Designing a helical minibinder against GspS

The site on GspS, the type II secretion pilot lipoprotein of Enterobacterales, poses a mixed chemical problem: greasy side chains lie among acids, bases and amides. A binder must cover the nonpolar surface without burying polar groups that have no partner. All structures and effects described here come from a predictive model, and real binding may differ.

Target sequence: MGNKLNLLVRTTSLFLVVAMAGCQNPQLTERQKTMSLNEQYNQLASVVAATKYLKYKCSRSDLPADSVIMKTANRVAVQKGWHSLSTEELVKHSDDIYHRLTKDSTQEQIKCNDFNRQLRKFINEL

Starting binder, with three helices: QPNNKIYFIYVKVQLLLFIIDMLISEGGNGSSAEIEEEAEELEEIEEEMEEIDEEDEEEEEEELEEAMEALEEQLGALIQLLSN

Computed backbone of the complex, before any changes:
Amino acid sequence: MGNKLNLLVRTTSLFLVVAMAGCQNPQLTERQKTMSLNEQYNQLASVVAATKYLKYKCSRSDLPADSVIMKTANRVAVQKGWHSLSTEELVKHSDDIYHRLTKDSTQEQIKCNDFNRQLRKFINEL
Amino acid sequence: QPNNKIYFIYVKVQLLLFIIDMLISEGGNGSSAEIEEEAEELEEIEEEMEEIDEEDEEEEEEELEEAMEALEEQLGALIQLLSN
Repeated sequence: MGNKLNLLVRTTSLFLVVAMAGCQNPQLTERQKTMSLNEQYNQLASVVAATKYLKYKCSRSDLPADSVIMKTANRVAVQKGWHSLSTEELVKHSDDIYHRLTKDSTQEQIKCNDFNRQLRKFINEL
Repeated sequence: QPNNKIYFIYVKVQLLLFIIDMLISEGGNGSSAEIEEEAEELEEIEEEMEEIDEEDEEEEEEELEEAMEALEEQLGALIQLLSN
């Protein structure tokens, strides 16, 4: 009775302790510092591509030239500590993502609505 | 292409990661309404992921799962930071 009952109580207590400890340490700056170069490209190129989608597919003709969008993305990348990104590679990645977005089967209106909502803060930086 | 929807979802996850990081960088000066909006976006993305065909899109699903884990961690960290 003793060892098996104590083991059951200990496993229950361990689950509670682990859950509480797991919520104490946010990983904000360390995750950004350890992002691979590919992950940096994917995230930033996605932002650029979605912004171009708004411009060309969602009637957001108020958005600036593609070069301004790219320049803003590069500025934000430097602010994140991402100093290894090539503008040429970023353009290439963003064009690929944009092309895939235009072929995506999701309704154009849904993409426009979601991107307008999600990109508000980035668009304010243009 | 049978996996077109997963790519759109993956792009939305990348956008949300980017925006959450901008909010964290501002030291929590964003409004609670902005934080709530990002949390609602995450919930919407989770609902959309339930519609993805797991068998036909295994490689892209792995990339999306990794991105979702990062997103949940960063959003949780942002909420905790602003709670203090």

Each variant is compared with the reference, the best design so far, whose sequence is kept unless stated otherwise. Changes always refer to the binder, and target residues are identified as such.

Variant 1. M22L, E26Q and A77H leave predicted binding about the same. In helix 1, L22 keeps methionine's contact with target K121 but loses target E125, and neutral Q26 gives up a salt bridge to that lysine. H77, in helix 3, finds no steady partner. The salt bridge appears dispensable here.

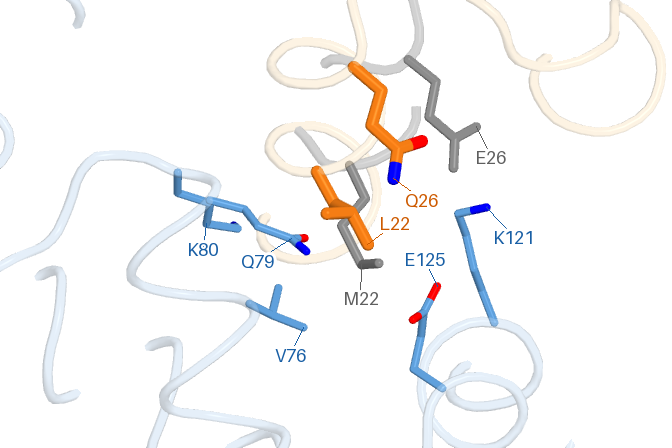
M22L and E26Q near target K121 and E125, with old side chains gray, new ones orange and target residues blue. These views use one predicted model apiece and draw its polar contacts as dashes; only those that persist from model to model count as bonds in the text.

Variant 2. K12F, L23F and E26L are predicted to diminish binding. The helix 1 phenylalanine at 12 still lies against target D114 and Q118, but lysine's salt bridge and backbone hydrogen bond are gone. Positions 23 and 26 both lose target K121, and the binder docks differently. Trading charges for greasy groups may suit these polar surroundings poorly.

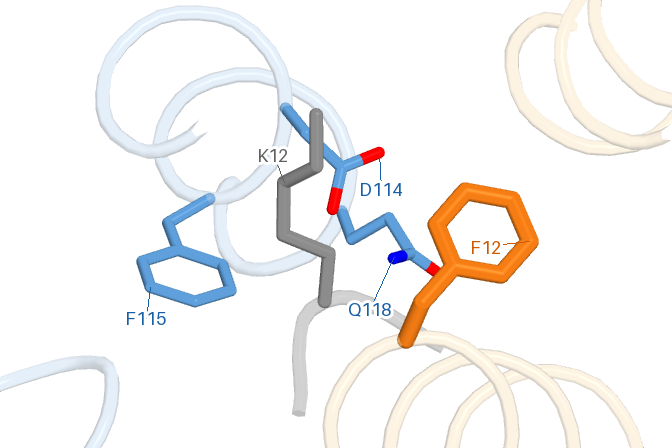
K12F beside target D114, F115 and Q118.

Variant 3. With Q14R, L15Y, L23F and L81M, the predicted effect is neutral. Y15 occupies leucine's largely nonpolar pocket, including target V47, A50, F115 and L119, and adds a hydrogen bond to target Q118. R14 trades target S46 for N42, F23 retains target K121, and M81 remains uninvolved. The pocket can evidently accommodate a ring.

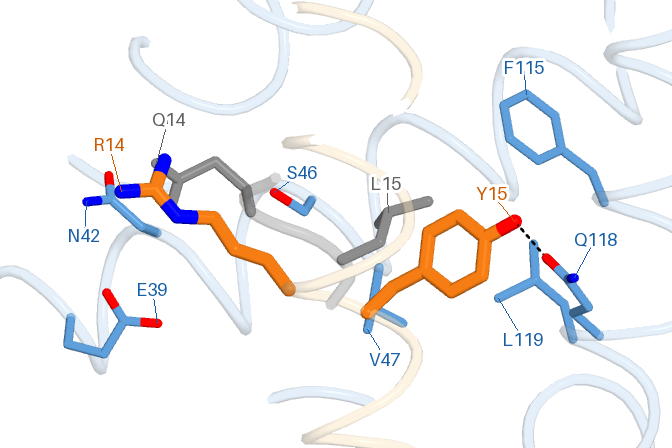
L15Y and Q14R among target N42, S46, V47, F115, Q118 and L119.

Variant 4. Y7F, L15I, F18L and E43Q are predicted to boost binding, and become the reference. Lacking the hydroxyl, F7 adds target L101 to its contacts with I97 and R100. I15 preserves leucine's partners. The smaller L18 keeps target L44, V47 and K80 and gains W82, while losing Q43, V76 and F122. Binder Q43, in helix 2, has no steady contact. Better nonpolar fit is plausible, though no single change can take credit.

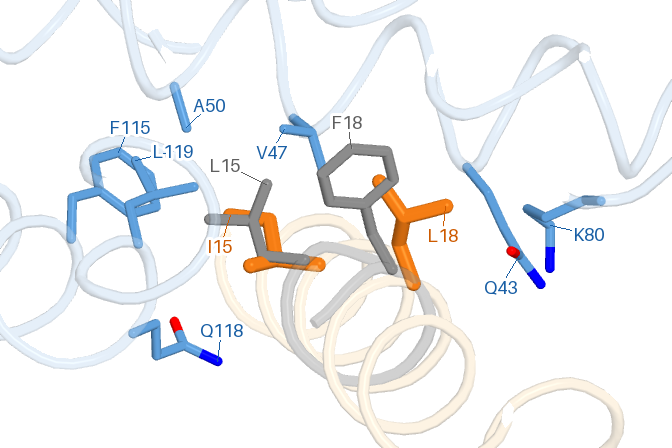
L15I and F18L among target V47, A50, K80, F115 and L119.

Variant 5. Y10R, E47R, E73L and Q74M make little difference to predicted binding. Position 10 loses a hydrogen bond to target N42, while in helix 3, position 73 loses a salt bridge to target R31 and position 74 leaves target Q32. Position 47 has no steady partner either way. These peripheral contacts seem to contribute little.

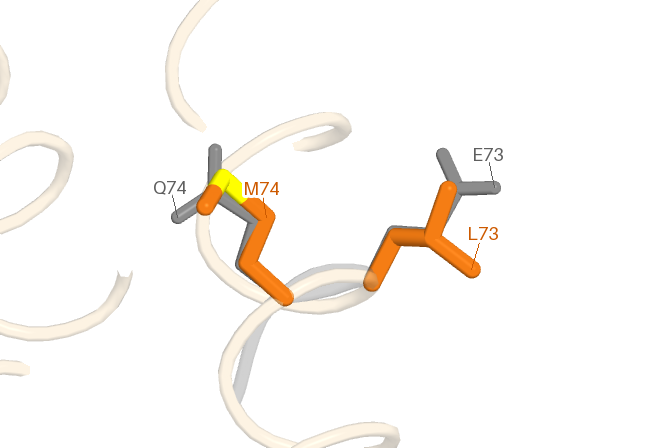
E73L and Q74M, with the old binder laid onto the new pose and no target residue close enough to draw.

Variant 6. For K12A, E26D and E37L, the predicted effect is negative. Alanine is too short to maintain lysine's contacts with target D114 and only grazes target Q118. In helix 2, L37 cannot form glutamate's salt bridge to target R120, whereas D26 retains the one to target K121. Either loss could contribute.

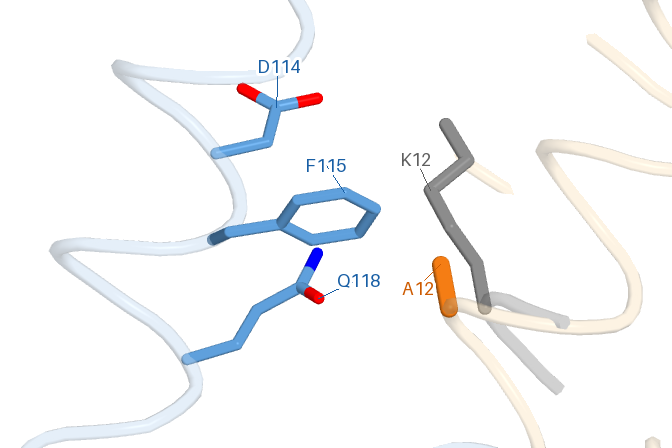
K12A beside target D114, F115 and Q118.

Variant 7. Q14Y, E36Y, I45H and Q80Y are predicted to diminish binding. Y14 leaves target S46 and hydrogen-bonds to target N42, H45 bonds to target Q118, and the other tyrosines find no steady partner. Meanwhile, the binder moves, losing K12's backbone bond to target Q118 and E37's salt bridge. New hydrogen bonds need not mean a better interface.

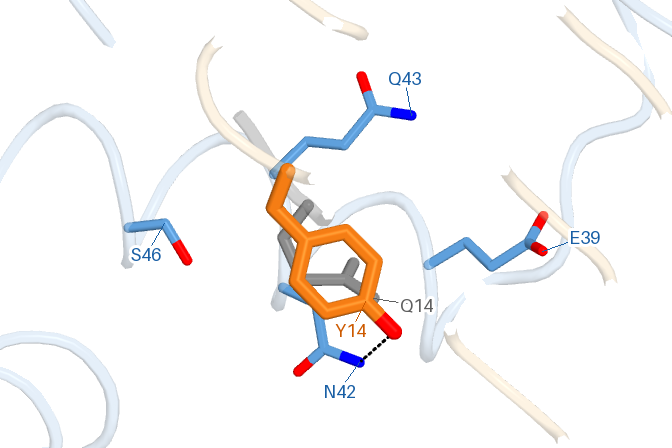
Q14Y near target N42, Q43 and S46.

Variant 8. L16F, M22Q, E37G and E72Q together have a negative predicted effect. Methionine rested against target V76, K121 and E125, but polar Q22 makes only glancing contacts, suggesting that this position prefers a nonpolar chain. G37 loses target R120 and may also loosen helix 2, since glycine favors helices poorly. F16 and Q72 hardly engage the target.

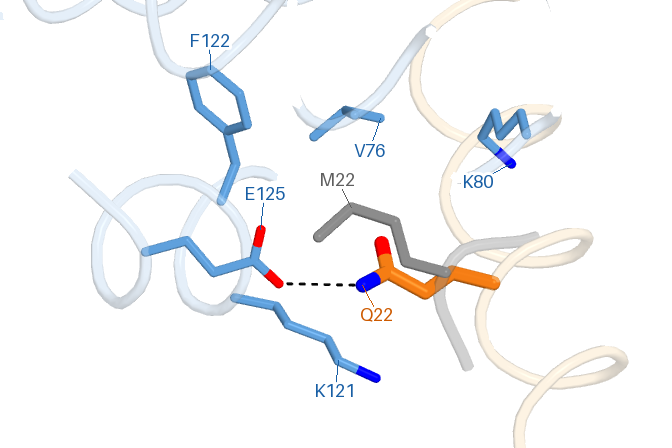
M22Q among target V76, K80, K121 and E125.

Variant 9. Combining E41Q, I45N and Q74H is predicted to diminish binding. Neutralizing position 41 removes its salt bridge to target R117, leaving it against target Q118, which N45 only brushes. H74 moves from target Q32 to M35 and Q43. The lost charge pair may matter, but so may replacing isoleucine with a polar residue less suited to a helix.

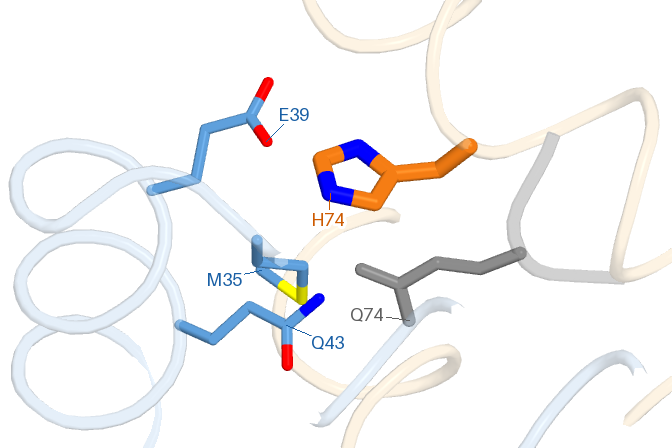
Q74H near target M35, E39 and Q43, with the old binder laid onto the new pose.

Variant 10. N4D, E60Q and Q80E leave predicted binding essentially unchanged. Near the start of helix 1, D4 hydrogen-bonds to the backbone of target S105 but approaches the like charge of target D104. Q60 gives up a salt bridge to target R100, and E80 remains marginal. Gains and losses may cancel.

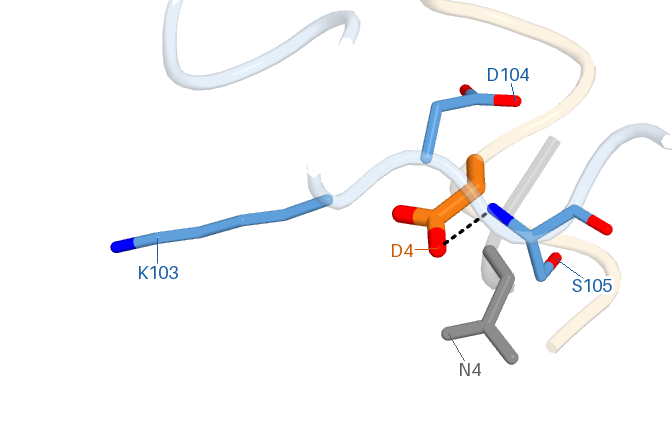
N4D beside target K103, D104 and S105.

Variant 11. The predicted effect of I35V, Q43E and E48A, all in helix 2, is neutral. Positions 35 and 43 have no steady target contact before or after. Alanine at 48 removes an acid near target D114, but relieving that repulsion brings no evident benefit.

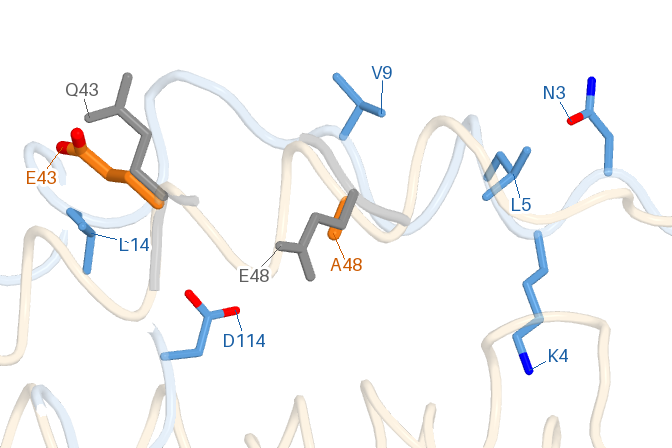
Q43E and E48A, with target residues including K4, L5 and D114.

Variant 12. N4Y, E40Q and E73K neither boost nor diminish predicted binding. Y4 lies against target I110 instead of S105, apparently an even trade, and position 40 stays uninvolved. Reversing the charge at 73 removes its salt bridge to target R31, which again appears expendable.

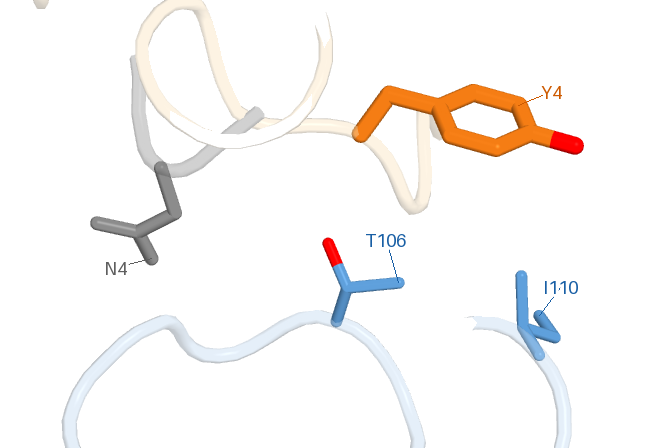
N4Y near target T106 and I110, with the old binder laid onto the new pose.

Variant 13. For E38V and I45L, the predicted effect is positive, and both enter the reference. Neither helix 2 position contacts the target steadily, before or after, so direct contacts do not explain the gain. The binder settles differently, bringing L16 against target Q118 and moving L18 from target L44 toward Q43 and F122. Altered packing between the binder's helices is one possibility.

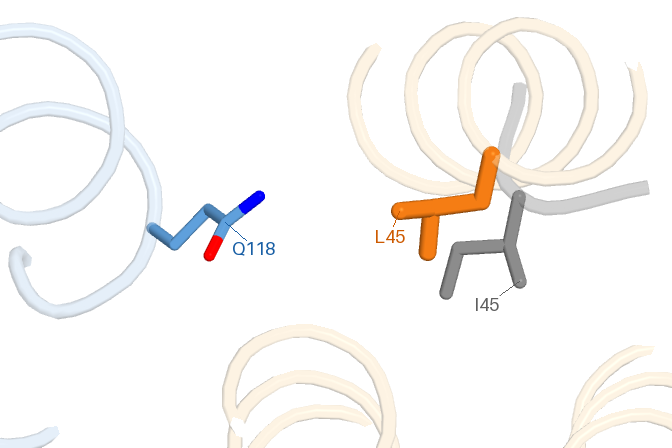
I45L near target Q118.

Variant 14. L18M, E69Y, E72Q and L75Q produce no clear change in predicted binding. Flexible, nonpolar M18 keeps most of leucine's partners, exchanging target K80 for L44. In helix 3, Q72 and Q75 lose contacts with target R10 and L8, and Y69 only skims target R31. Position 18 seems to accept more than one greasy shape.

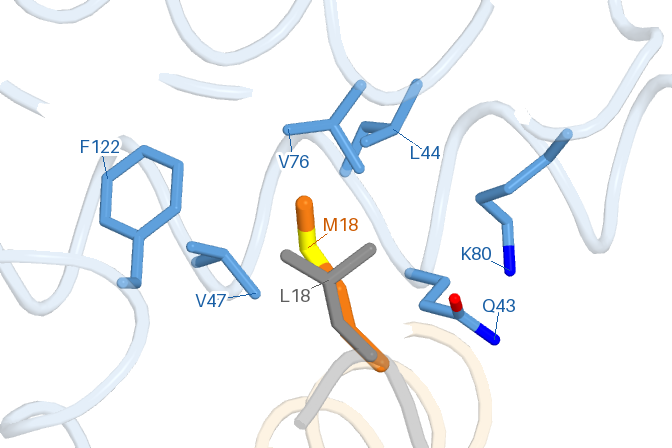
L18M among target L44, V47, V76, K80 and F122.

Variant 15. K12Q, G27L and E46Q are predicted to boost binding and are carried forward. Q12 stays against target Q118 without lysine's salt bridge to target D114. L27 has no steady contact, though replacing glycine may stabilize helix 1, and Q46 grazes target E39. As the binder repositions, D21 gains polar bonds to target R31 and Q32. The salt bridges of binder K12 and E37 both disappear, so neither is essential.

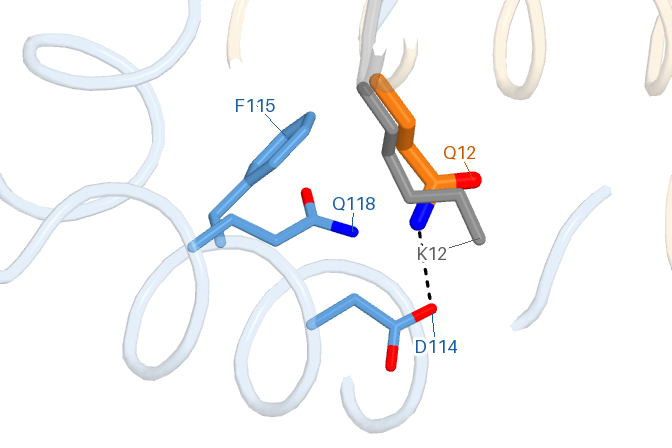
K12Q beside target D114, F115 and Q118.

Variant 16. With L17G, D21S, A39L and E72D, the predicted effect is negative. S21 replaces aspartate's network with target R31, Q32 and K80 by a hydrogen bond to the lysine. L39 loses target R31. The shorter D72 keeps its salt bridge to target R117 but loses Q118 and nears the acidic D114. Glycine at the marginal position 17 may also weaken helix 1, so the cause is uncertain.

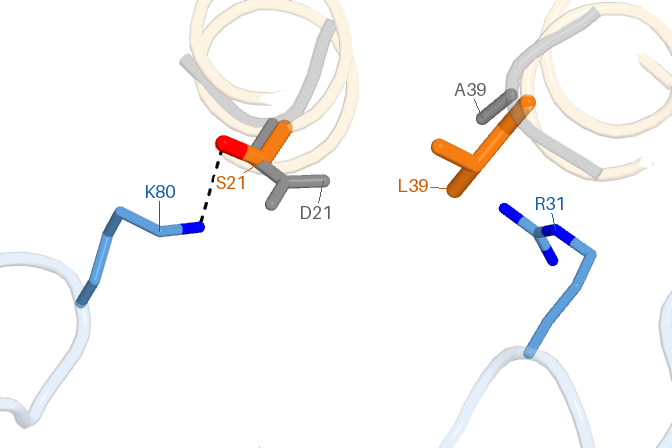
D21S and A39L near target R31 and K80, with the old binder laid onto the new pose.

Variant 17. N4D, F8Y and L23Y are predicted to boost binding, giving a new reference. Where asparagine made only light contact, D4 hydrogen-bonds to target S105 and pairs with target R100, perhaps offsetting repulsion from target D104. That pairing was not seen in variant 10. Y8 retains target T106, K111 and F115, and hydrogen-bonds to target D114, a natural partner for its hydroxyl. Y23 keeps leucine's contact with target K121.

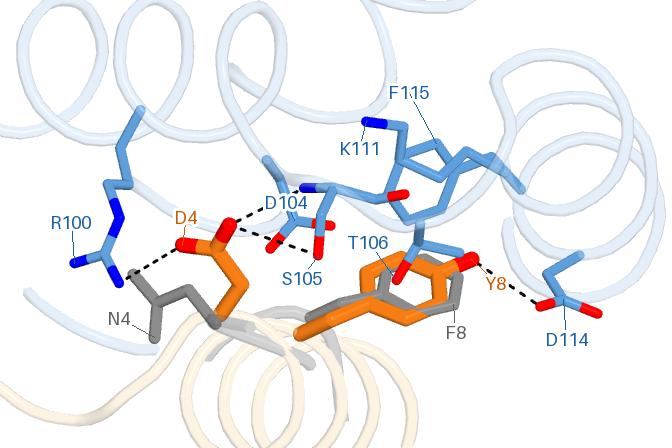
F8Y and N4D among target R100, D104, S105, K111, D114 and F115.

Variant 18. D4Y, F7W, Q12Y and I15V are predicted to diminish binding sharply. Y4 loses aspartate's polar network, and the bulkier W7 loses target I97 and L101. V15, a carbon shorter than isoleucine, no longer reaches target S46, A50 or F115. Y12 adds contacts with target D114 and R117, but these apparently cannot compensate for several weakened anchors.

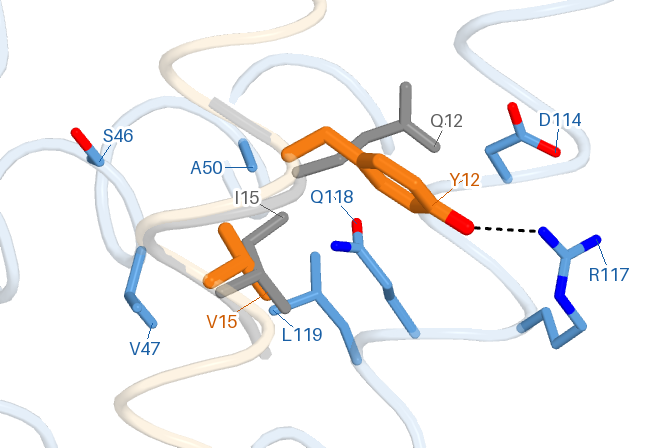
I15V and Q12Y among target V47, A50, D114, R117, Q118 and L119, with the old binder laid onto the new pose.

Variant 19. D21G, S25E and S31P have a neutral predicted effect. G21 abandons the network with target R31, Q32 and K80, while E25, a helical turn away, now lies against that lysine. Position 31 remains free of steady contact. Either E25 compensates, or the aspartate matters less than variant 16 might suggest.

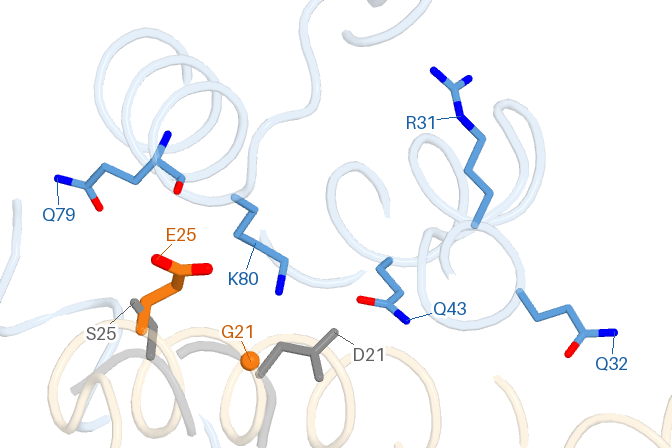
D21G and S25E near target R31, Q32 and K80.

The best design is variant 17, which accumulates the changes of variants 4, 13, 15 and 17. It is predicted to bind far better than the start, with a confidently modelled interface.

Final binder: QPNDKIFYIYVQVQILLLIIDMYISELGNGSSAEIEEVAEELQELQEEMEEIDEEDEEEEEEELEEAMEALEEQLGALIQLLSN

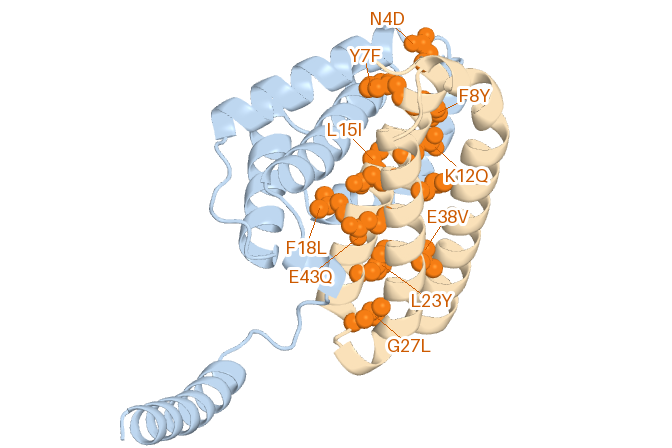
The final complex, with the target pale blue, the binder pale orange and side chains that differ from the start as orange spheres.

The predictions favor a binder whose first helix lays a nonpolar stripe along the target. Phenylalanine at 7 meets target I97 and L101, and valine at 11 meets target F115. Isoleucine at 15 fills the pocket of target V47, A50, F115 and L119. Leucine or methionine suits 18, near target V47 and V76, and a nonpolar chain suits 22, near target K121.

Around this stripe, the predictions favor matched polar groups: aspartate at 4 for target R100 and S105, tyrosine at 8 for target D114, and glutamine at 12 for target Q118. Leucine at 45 and valine at 38 may help indirectly, while several peripheral salt bridges appear optional. Because changes came in groups, the cautions are also inferences: avoid valine at 15, tryptophan at 7, alanine or aromatic rings at 12, glutamine at 22, and polar residues at 45.